# Designing a minibinder against a bacterial hypoxanthine phosphoribosyltransferase

An arginine on an exposed strand is the landmark of this site, offering a binder both a charged tip and a long hydrocarbon stem to lie against. It belongs to our target, hypoxanthine phosphoribosyltransferase from a Planctomycetota bacterium. All the structures and effects described here come from computation, and none from experiment.

Target sequence: MACGVGPCPFPRRRAPGGAASSLHTFLSISSGRTRSRPLRTPFPFGFPEEGRILSASSFPVLIDGQTIARRIQDLARELRVRGDGEPHFIAVLDGARIFADKLLQALGREAGAYDSIQLASYSGTESTGTVRIVKDLGQDVRGKRVVILEDIVDTGRTILALRKLLFERGARSVETLTLLSKPSRRVVEVPLEGVGFEVPDLFVIGFGMDLDGKYRELPYVGVYQADEAERSAV

Starting binder, a 79-residue minibinder: MSSPLRPVILILLINRAKFSEESVRRRLKRAEERAEALGAENFEWYYIFDDTVKVEVDAPEDVIDEVQRAVNEEFERPD

The predicted pose of the binder on its target:
């Protein structure tokens, strides 16, 4: 009898644009067994980059904070009814911390009540897909139902490597919940049992995601505009 | 000033699916030699699943990125 996670493929298809009032948002919600209509933002370049994040109006908003909060409640609800046993949460730092805190709060747990791991990919060529463990887990995973929490999955390489490591360490099962998925960037297939939103291939910031340590604290997911930053900074 | 260098355990998960076992062994031997030249110690590796090698090595903190680069480069070389 398999205790593993079944495939959870939500290959993103082109979704119809929203109503005229929502032309700037394109989102996809995944529940593991159903498709959700994604929201898409037409990306109007024009916001200046100020160099520091002080205002939500400095970048196009891809996903506003209220929409994120509602989706996290849905993910929490789905997690409560799925699986066998109490989840052992592992957040992939630093990007997943805000998502993990909010998800645990939605589950009625204390924010921060999760283990964590910090990973890095080799940034030179990426031909081997090498993943480094920068900070390892604090707790043993043997026999546990592990739930990985990520901010974004793009190539899938780090999640695939992490899943293999967790099974090698004796995890009973491994699920992955990610706030964002960039399916257009995928180079390996990985199971994603929960996906907050599918997003286009844009450089996203906010809600834990950063550029050089900046923008993590934005209460929404925004789109970084390098052209505006370059005009401002020169 | 005398800051203590703390060795850290570098753990790498390497996709080896496209390499023969002989090629993996040669690459790891060269990687070990380069890592040791940089001051790393206790270079160990083993397969996990058919397609992944886990490398564990103790590296001084100030050369850990260079040790990682050496390992990655040996798996990027043609052979």

That arginine is the target's R132. In the starting model, the binder's first strand runs alongside it, with binder I11 and L13 making backbone hydrogen bonds to target I133 and V131. The binder's second helix covers target R132, Y122 and T130, while its second and third strands reach a target helix bearing K164 and E168. Each round mutates the best design so far, called the reference, and is compared with it. Mutations always refer to the binder.

Round 1. The complex between the target and the N72H variant is predicted to bind more tightly than the reference. On the binder's second helix, N72 rests against target Y122 and T130. Histidine keeps the Y122 contact, reaches target S123 and hydrogen-bonds to T130, plausibly because a polar ring suits a spot between an aromatic side chain and a hydroxyl. The pose also shifts, adding a backbone hydrogen bond from binder N15 to target G129. N72H is carried forward.

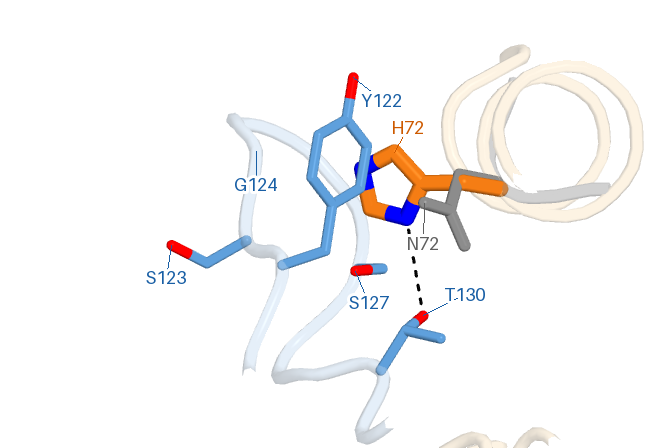
N72H beside target Y122, S123 and T130, with the old side chain in gray, the new one in orange and target residues in blue. Throughout, dashed lines are the polar contacts of just the one model drawn; the description keeps to bonds found in a majority of the models.

Round 2. Benchmarked against the reference, the I48Q variant ranks far lower for predicted binding. I48, on the binder's second strand, lies against target E168. With glutamine there is no reliable model of the complex, so we have no new contacts to read. Isoleucine favors strands and can cover a glutamate's hydrocarbon stem, and a flexible, polar replacement may do neither job well. I48 stays.

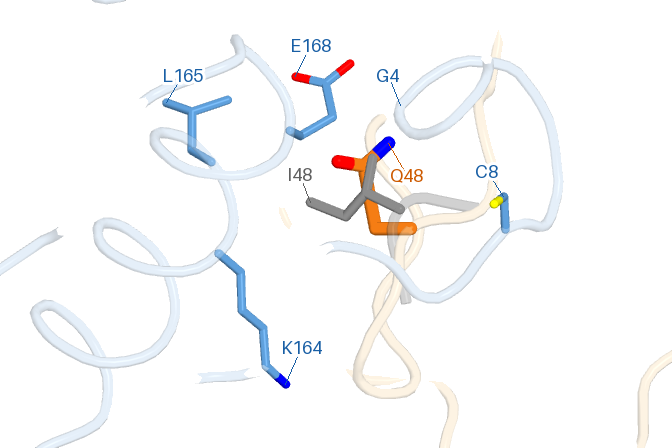
I48Q laid onto the earlier pose, near target K164, L165 and E168.

Round 3. Here is what T52Y and H72V together do to this binder: they lower its predicted affinity. On the binder's third strand, T52 hydrogen-bonds to target K164, whereas tyrosine only leans on K164 and A161. Valine at 72 touches target Y122 and T130, but its side chain cannot hydrogen-bond. As the pose moves, binder N15 loses its bond to target G129, and binder K54 gives up its salt bridge with target E168 and ends up near the like-charged R169. These polar losses probably matter, though we cannot divide the blame between the mutations. Neither is kept.

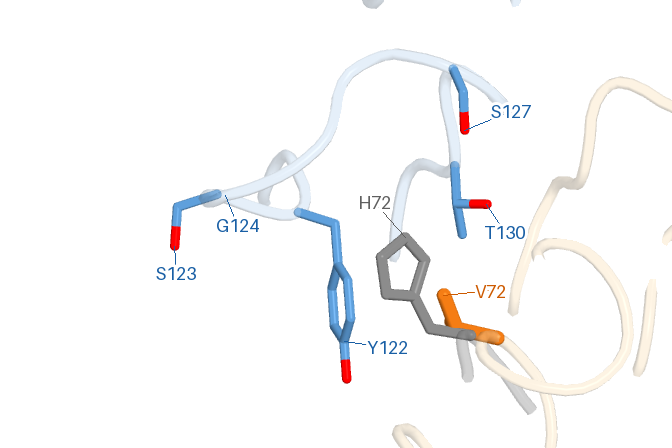
H72V with target Y122, S123 and T130.

Round 4. The variant carrying L10F and F49N is predicted to keep about the same affinity. On the binder's first strand, phenylalanine lies against target R132 much as L10 does. On the second, asparagine retains F49's contact with target K164 but not the one with target P9. The strand pairing also slips: binder I9 replaces I11 opposite target I133, and binder V8 meets R132 while L12 leaves it. This rearrangement brings no clear benefit, and the reference stands.

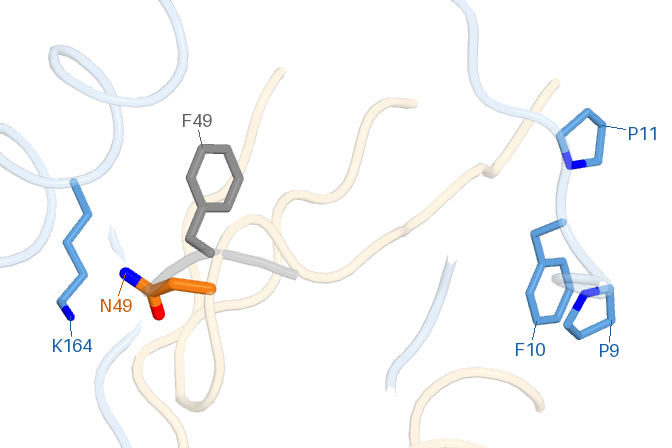
F49N near target P9, F10, P11 and K164.

Round 5. With L13M and I48P, predicted binding worsens sharply. Binder L13 pairs with the backbone of target V131 and sets its side chain against target A161 and L165, while binder I48 covers target E168. The variant cannot be placed on the target with confidence. Proline lacks a backbone NH and tends to disrupt strands, which makes it the likelier culprit, but methionine is not tested alone. Both are dropped.

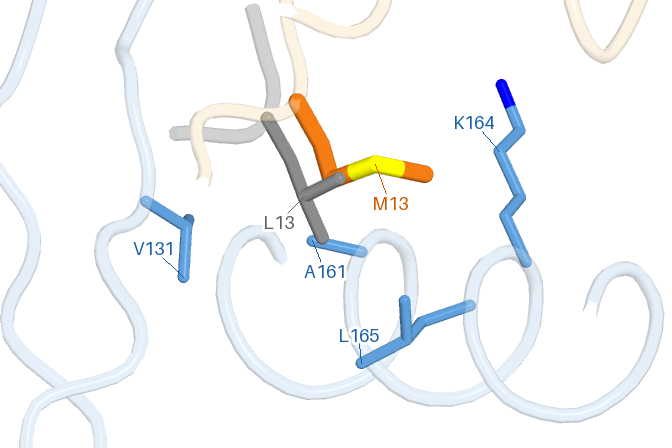
L13M among target V131, A161, K164 and L165.

Round 6. When you put L13R and I14L into the binder, predicted affinity for the target falls steeply. Again no trustworthy pose emerges. I14, on the first strand, only grazes target G129 and T130, whereas L13 occupies the nonpolar patch at target A161 and L165. Pushing a charge into that patch could be costly, although a contribution from I14L cannot be excluded. The reference is unchanged.

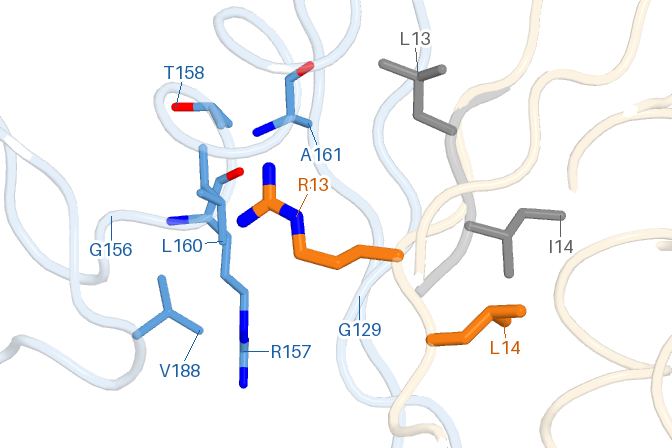
L13R and I14L laid onto the earlier pose, near target G129, R157, L160 and A161.

Round 7. The complex with the K18D variant is predicted to bind far more tightly than the reference. K18, in a binder loop, forms a salt bridge with target E126 and a hydrogen bond to its backbone, yet the aspartate finds no lasting partner in this model. The pose shifts, with binder I9 taking over from I11 at target I133 and binder V8 settling against target R132. Perhaps releasing the lysine's tether lets the binder sit better. However, a similar slip brings no gain in round 4, so the contacts do not fully explain the result. K18D joins the reference.

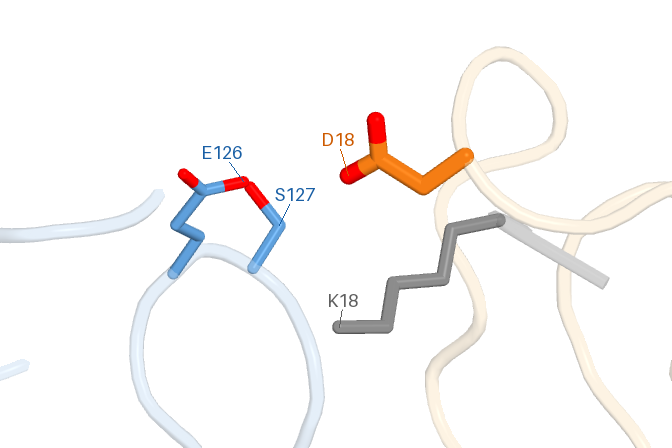
K18D beside target E126 and S127.

Round 8. Set against the new reference, the D51F variant ranks lower for predicted binding. D51, in the loop between the binder's second and third strands, forms a salt bridge with target K164. Phenylalanine cannot pair with that charge and makes no persistent contact. The shifted pose gains hydrogen bonds from binder T52, H72 and E76 to target K164, T128 and T130 between them, but these apparently fail to make up for the lost bridge. D51 stays.

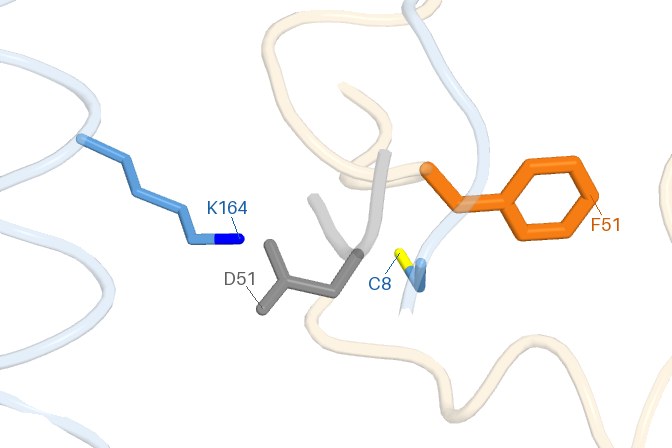
D51F near target C8 and K164.

Round 9. A70I leaves this binder's predicted affinity essentially unchanged. Position 70 is on the binder's second helix, but neither alanine nor isoleucine there keeps in contact with the target. The extra nonpolar bulk presumably has nothing on the target to cover, and it is not adopted.

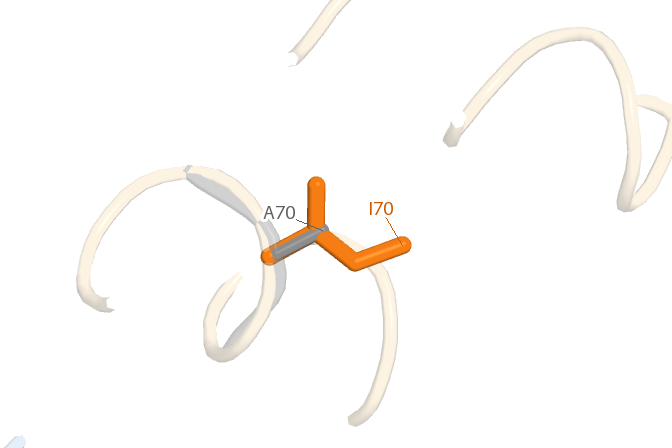
A70I, with no target residue close enough to be drawn.

Round 10. The variant with Y46R and Q68A gains predicted affinity. On the binder's second strand, Y46 only brushes target E168, whereas arginine forms a salt bridge with it. On the second helix, Q68 hydrogen-bonds to target R132 and the backbone of A120 and T130, while also touching Y122. Alanine keeps only the Y122 contact. In the adjusted pose, binder D65 touches and hydrogen-bonds to target Y122, binder H72 bonds to target T130, and binder K54 no longer crowds target R169. The new bridge and a reseated helix could both help, and neither mutation is isolated. Both are carried forward.

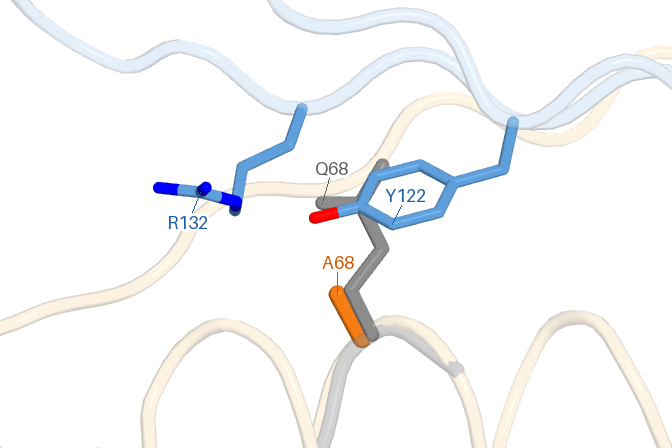
Q68A beside target Y122 and R132.

Round 11. With L12Y and D65M, predicted binding worsens greatly. L12, on the binder's first strand, rests on target T130, and the larger tyrosine extends to G129 as well. On the second helix, methionine loses D65's hydrogen bond and packing with target Y122 and merely skims R132. The pose moves, and binder F19 leaves target T128. Extra bulk at the strand, the loss at Y122, or both may be responsible. Neither mutation is retained.

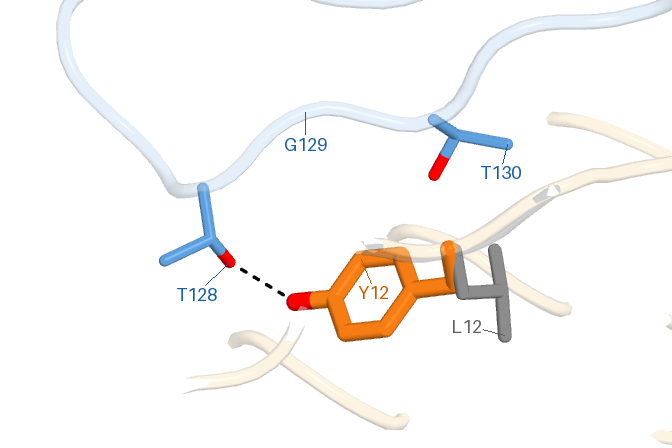
L12Y against target T128, G129 and T130.

Round 12. When you put D18Q and E76L into the binder, predicted affinity roughly holds. In the current reference, binder D18 hydrogen-bonds to target S127, and glutamine does the same. On the second helix, leucine trades E76's hydrogen bond to target T128 for contact with G124, and binder F19 also loses T128. This suggests that a negative charge at 18 is not essential, and that round 7 may owe more to removing lysine. The reference stands.

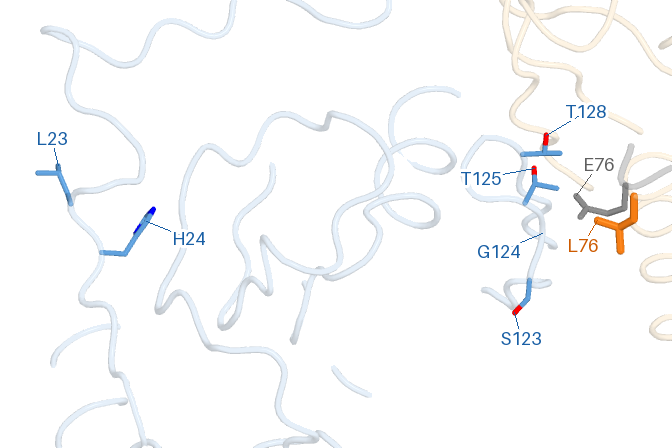
E76L near target S123, G124, T125 and T128.

Round 13. The complex with the L10K variant is predicted to bind far less tightly than the reference. Binder L10 lies along target R132, and with lysine there the model finds no dependable pose. A positive charge beside the arginine would plausibly be repelled. That reading fits round 4, where an uncharged phenylalanine keeps the contact. L10 stays.

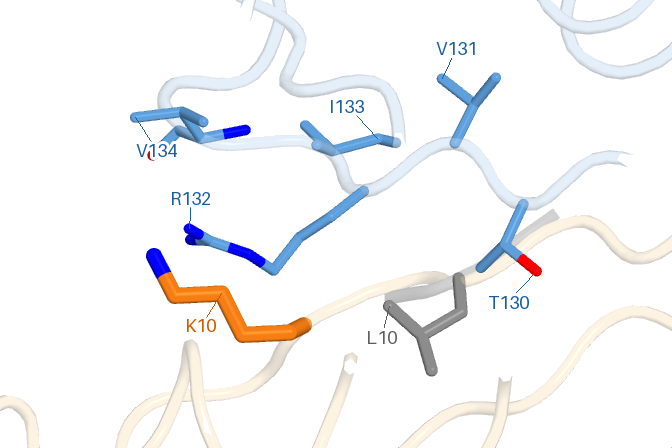
L10K laid onto the earlier pose, beside target T130, V131, R132 and I133.

Round 14. Benchmarked against the reference, the N15D variant ranks about equally for predicted binding. N15, in the loop after the binder's first strand, now has only a glancing contact with target S127. Aspartate sits against that serine and makes a backbone hydrogen bond with it, while binder D65 stops packing against target Y122. The gain and loss may offset each other, and the mutation is left out.

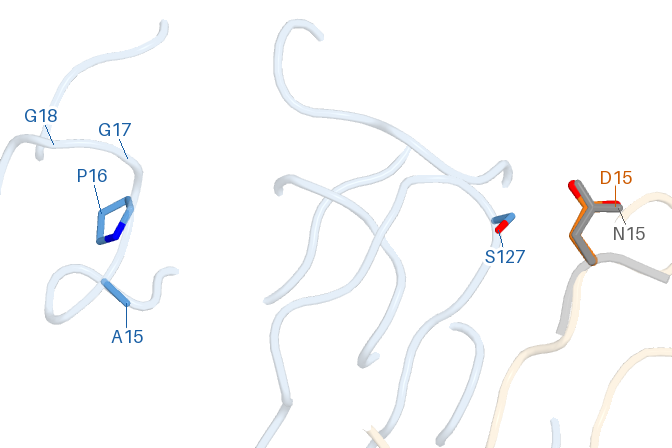
N15D near target S127 and the target's A15 to G18 stretch.

Round 15. I64T leaves predicted affinity about where it is. On the binder's second helix, I64 rests against target R132, and threonine hydrogen-bonds to it instead. Binder L13 gains contact with target G129 and K164, and binder D18 with S127, while binder V8 leaves R132 and binder D65 leaves Y122. The arginine seems to accept either kind of partner at this position. I64 is retained.

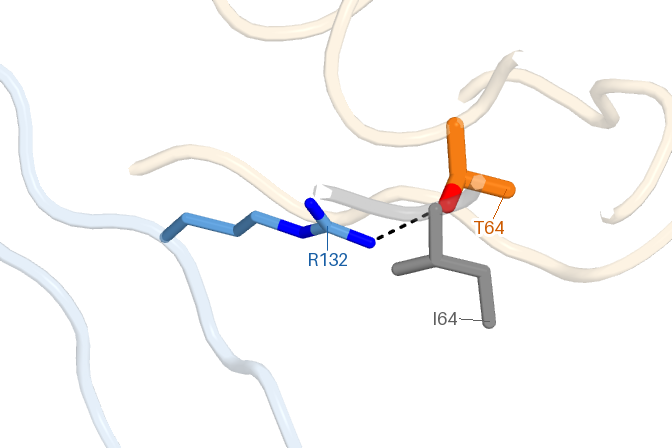
I64T beside target R132.

Round 16. The F75Y variant keeps roughly the same predicted affinity. F75, on the binder's second helix, scarcely reaches target T128, and tyrosine has no consistent contact, so its hydroxyl appears to go unused. The pose shifts, with gains at target T130 and K164 and losses at T128 and Y122 that may cancel. The mutation is not adopted.

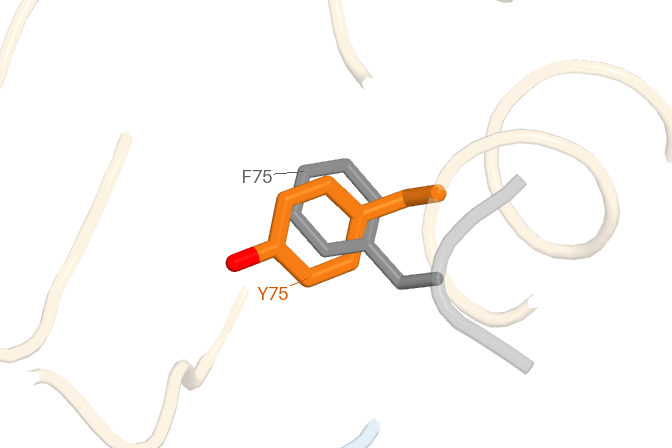
F75Y, with no target residue close enough to be drawn.

The best design overall is the reference from round 10, carrying K18D, Y46R, Q68A and N72H. Its interface is modelled with confidence, and it is predicted to bind far better than the starting binder.

Final sequence: MSSPLRPVILILLINRADFSEESVRRRLKRAEERAEALGAENFEWRYIFDDTVKVEVDAPEDVIDEVARAVHEEFERPD

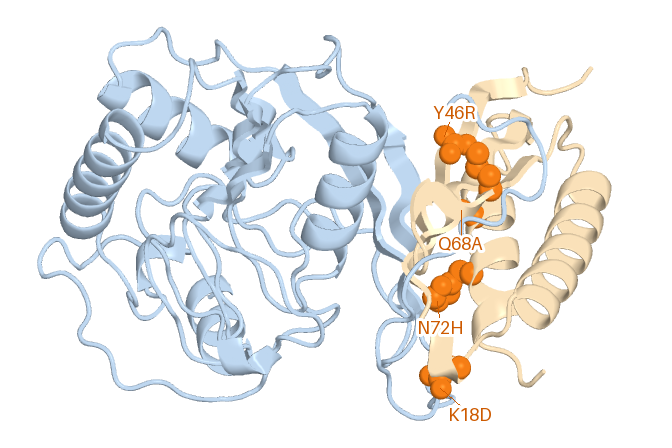
The final complex, with the target in pale blue, the binder in pale orange and the side chains that differ from the start as orange spheres.

What does this target want? The predictions favor a nonpolar strand paired with its own, with binder I9, I11 and L13 hydrogen-bonded to the backbone of target I133, V131 and G129. The side chains of binder I11 and L13 cover the target helix around L160, A161 and L165, and binder V8, L10 and I64 surround target R132. Along that target helix, the models also favor complementary charges: binder D51 for target K164, and binder R46 and K54 for target E168, with isoleucine at binder 48 alongside. Around target Y122, they favor histidine at binder 72 and a hydrogen-bonding aspartate at 65, with alanine at 68 supported only in combination with R46.

The predictions argue against lysine at binder 10 or 18, glutamine at 48 and phenylalanine at 51. Arginine or methionine at 13, proline at 48, tyrosine at 12 or 52, methionine at 65 and valine at 72 deserve caution, though each is seen only in a pair. Binder positions 15, 64, 70, 75 and 76 tolerate the substitutions tried, with no clear predicted gain.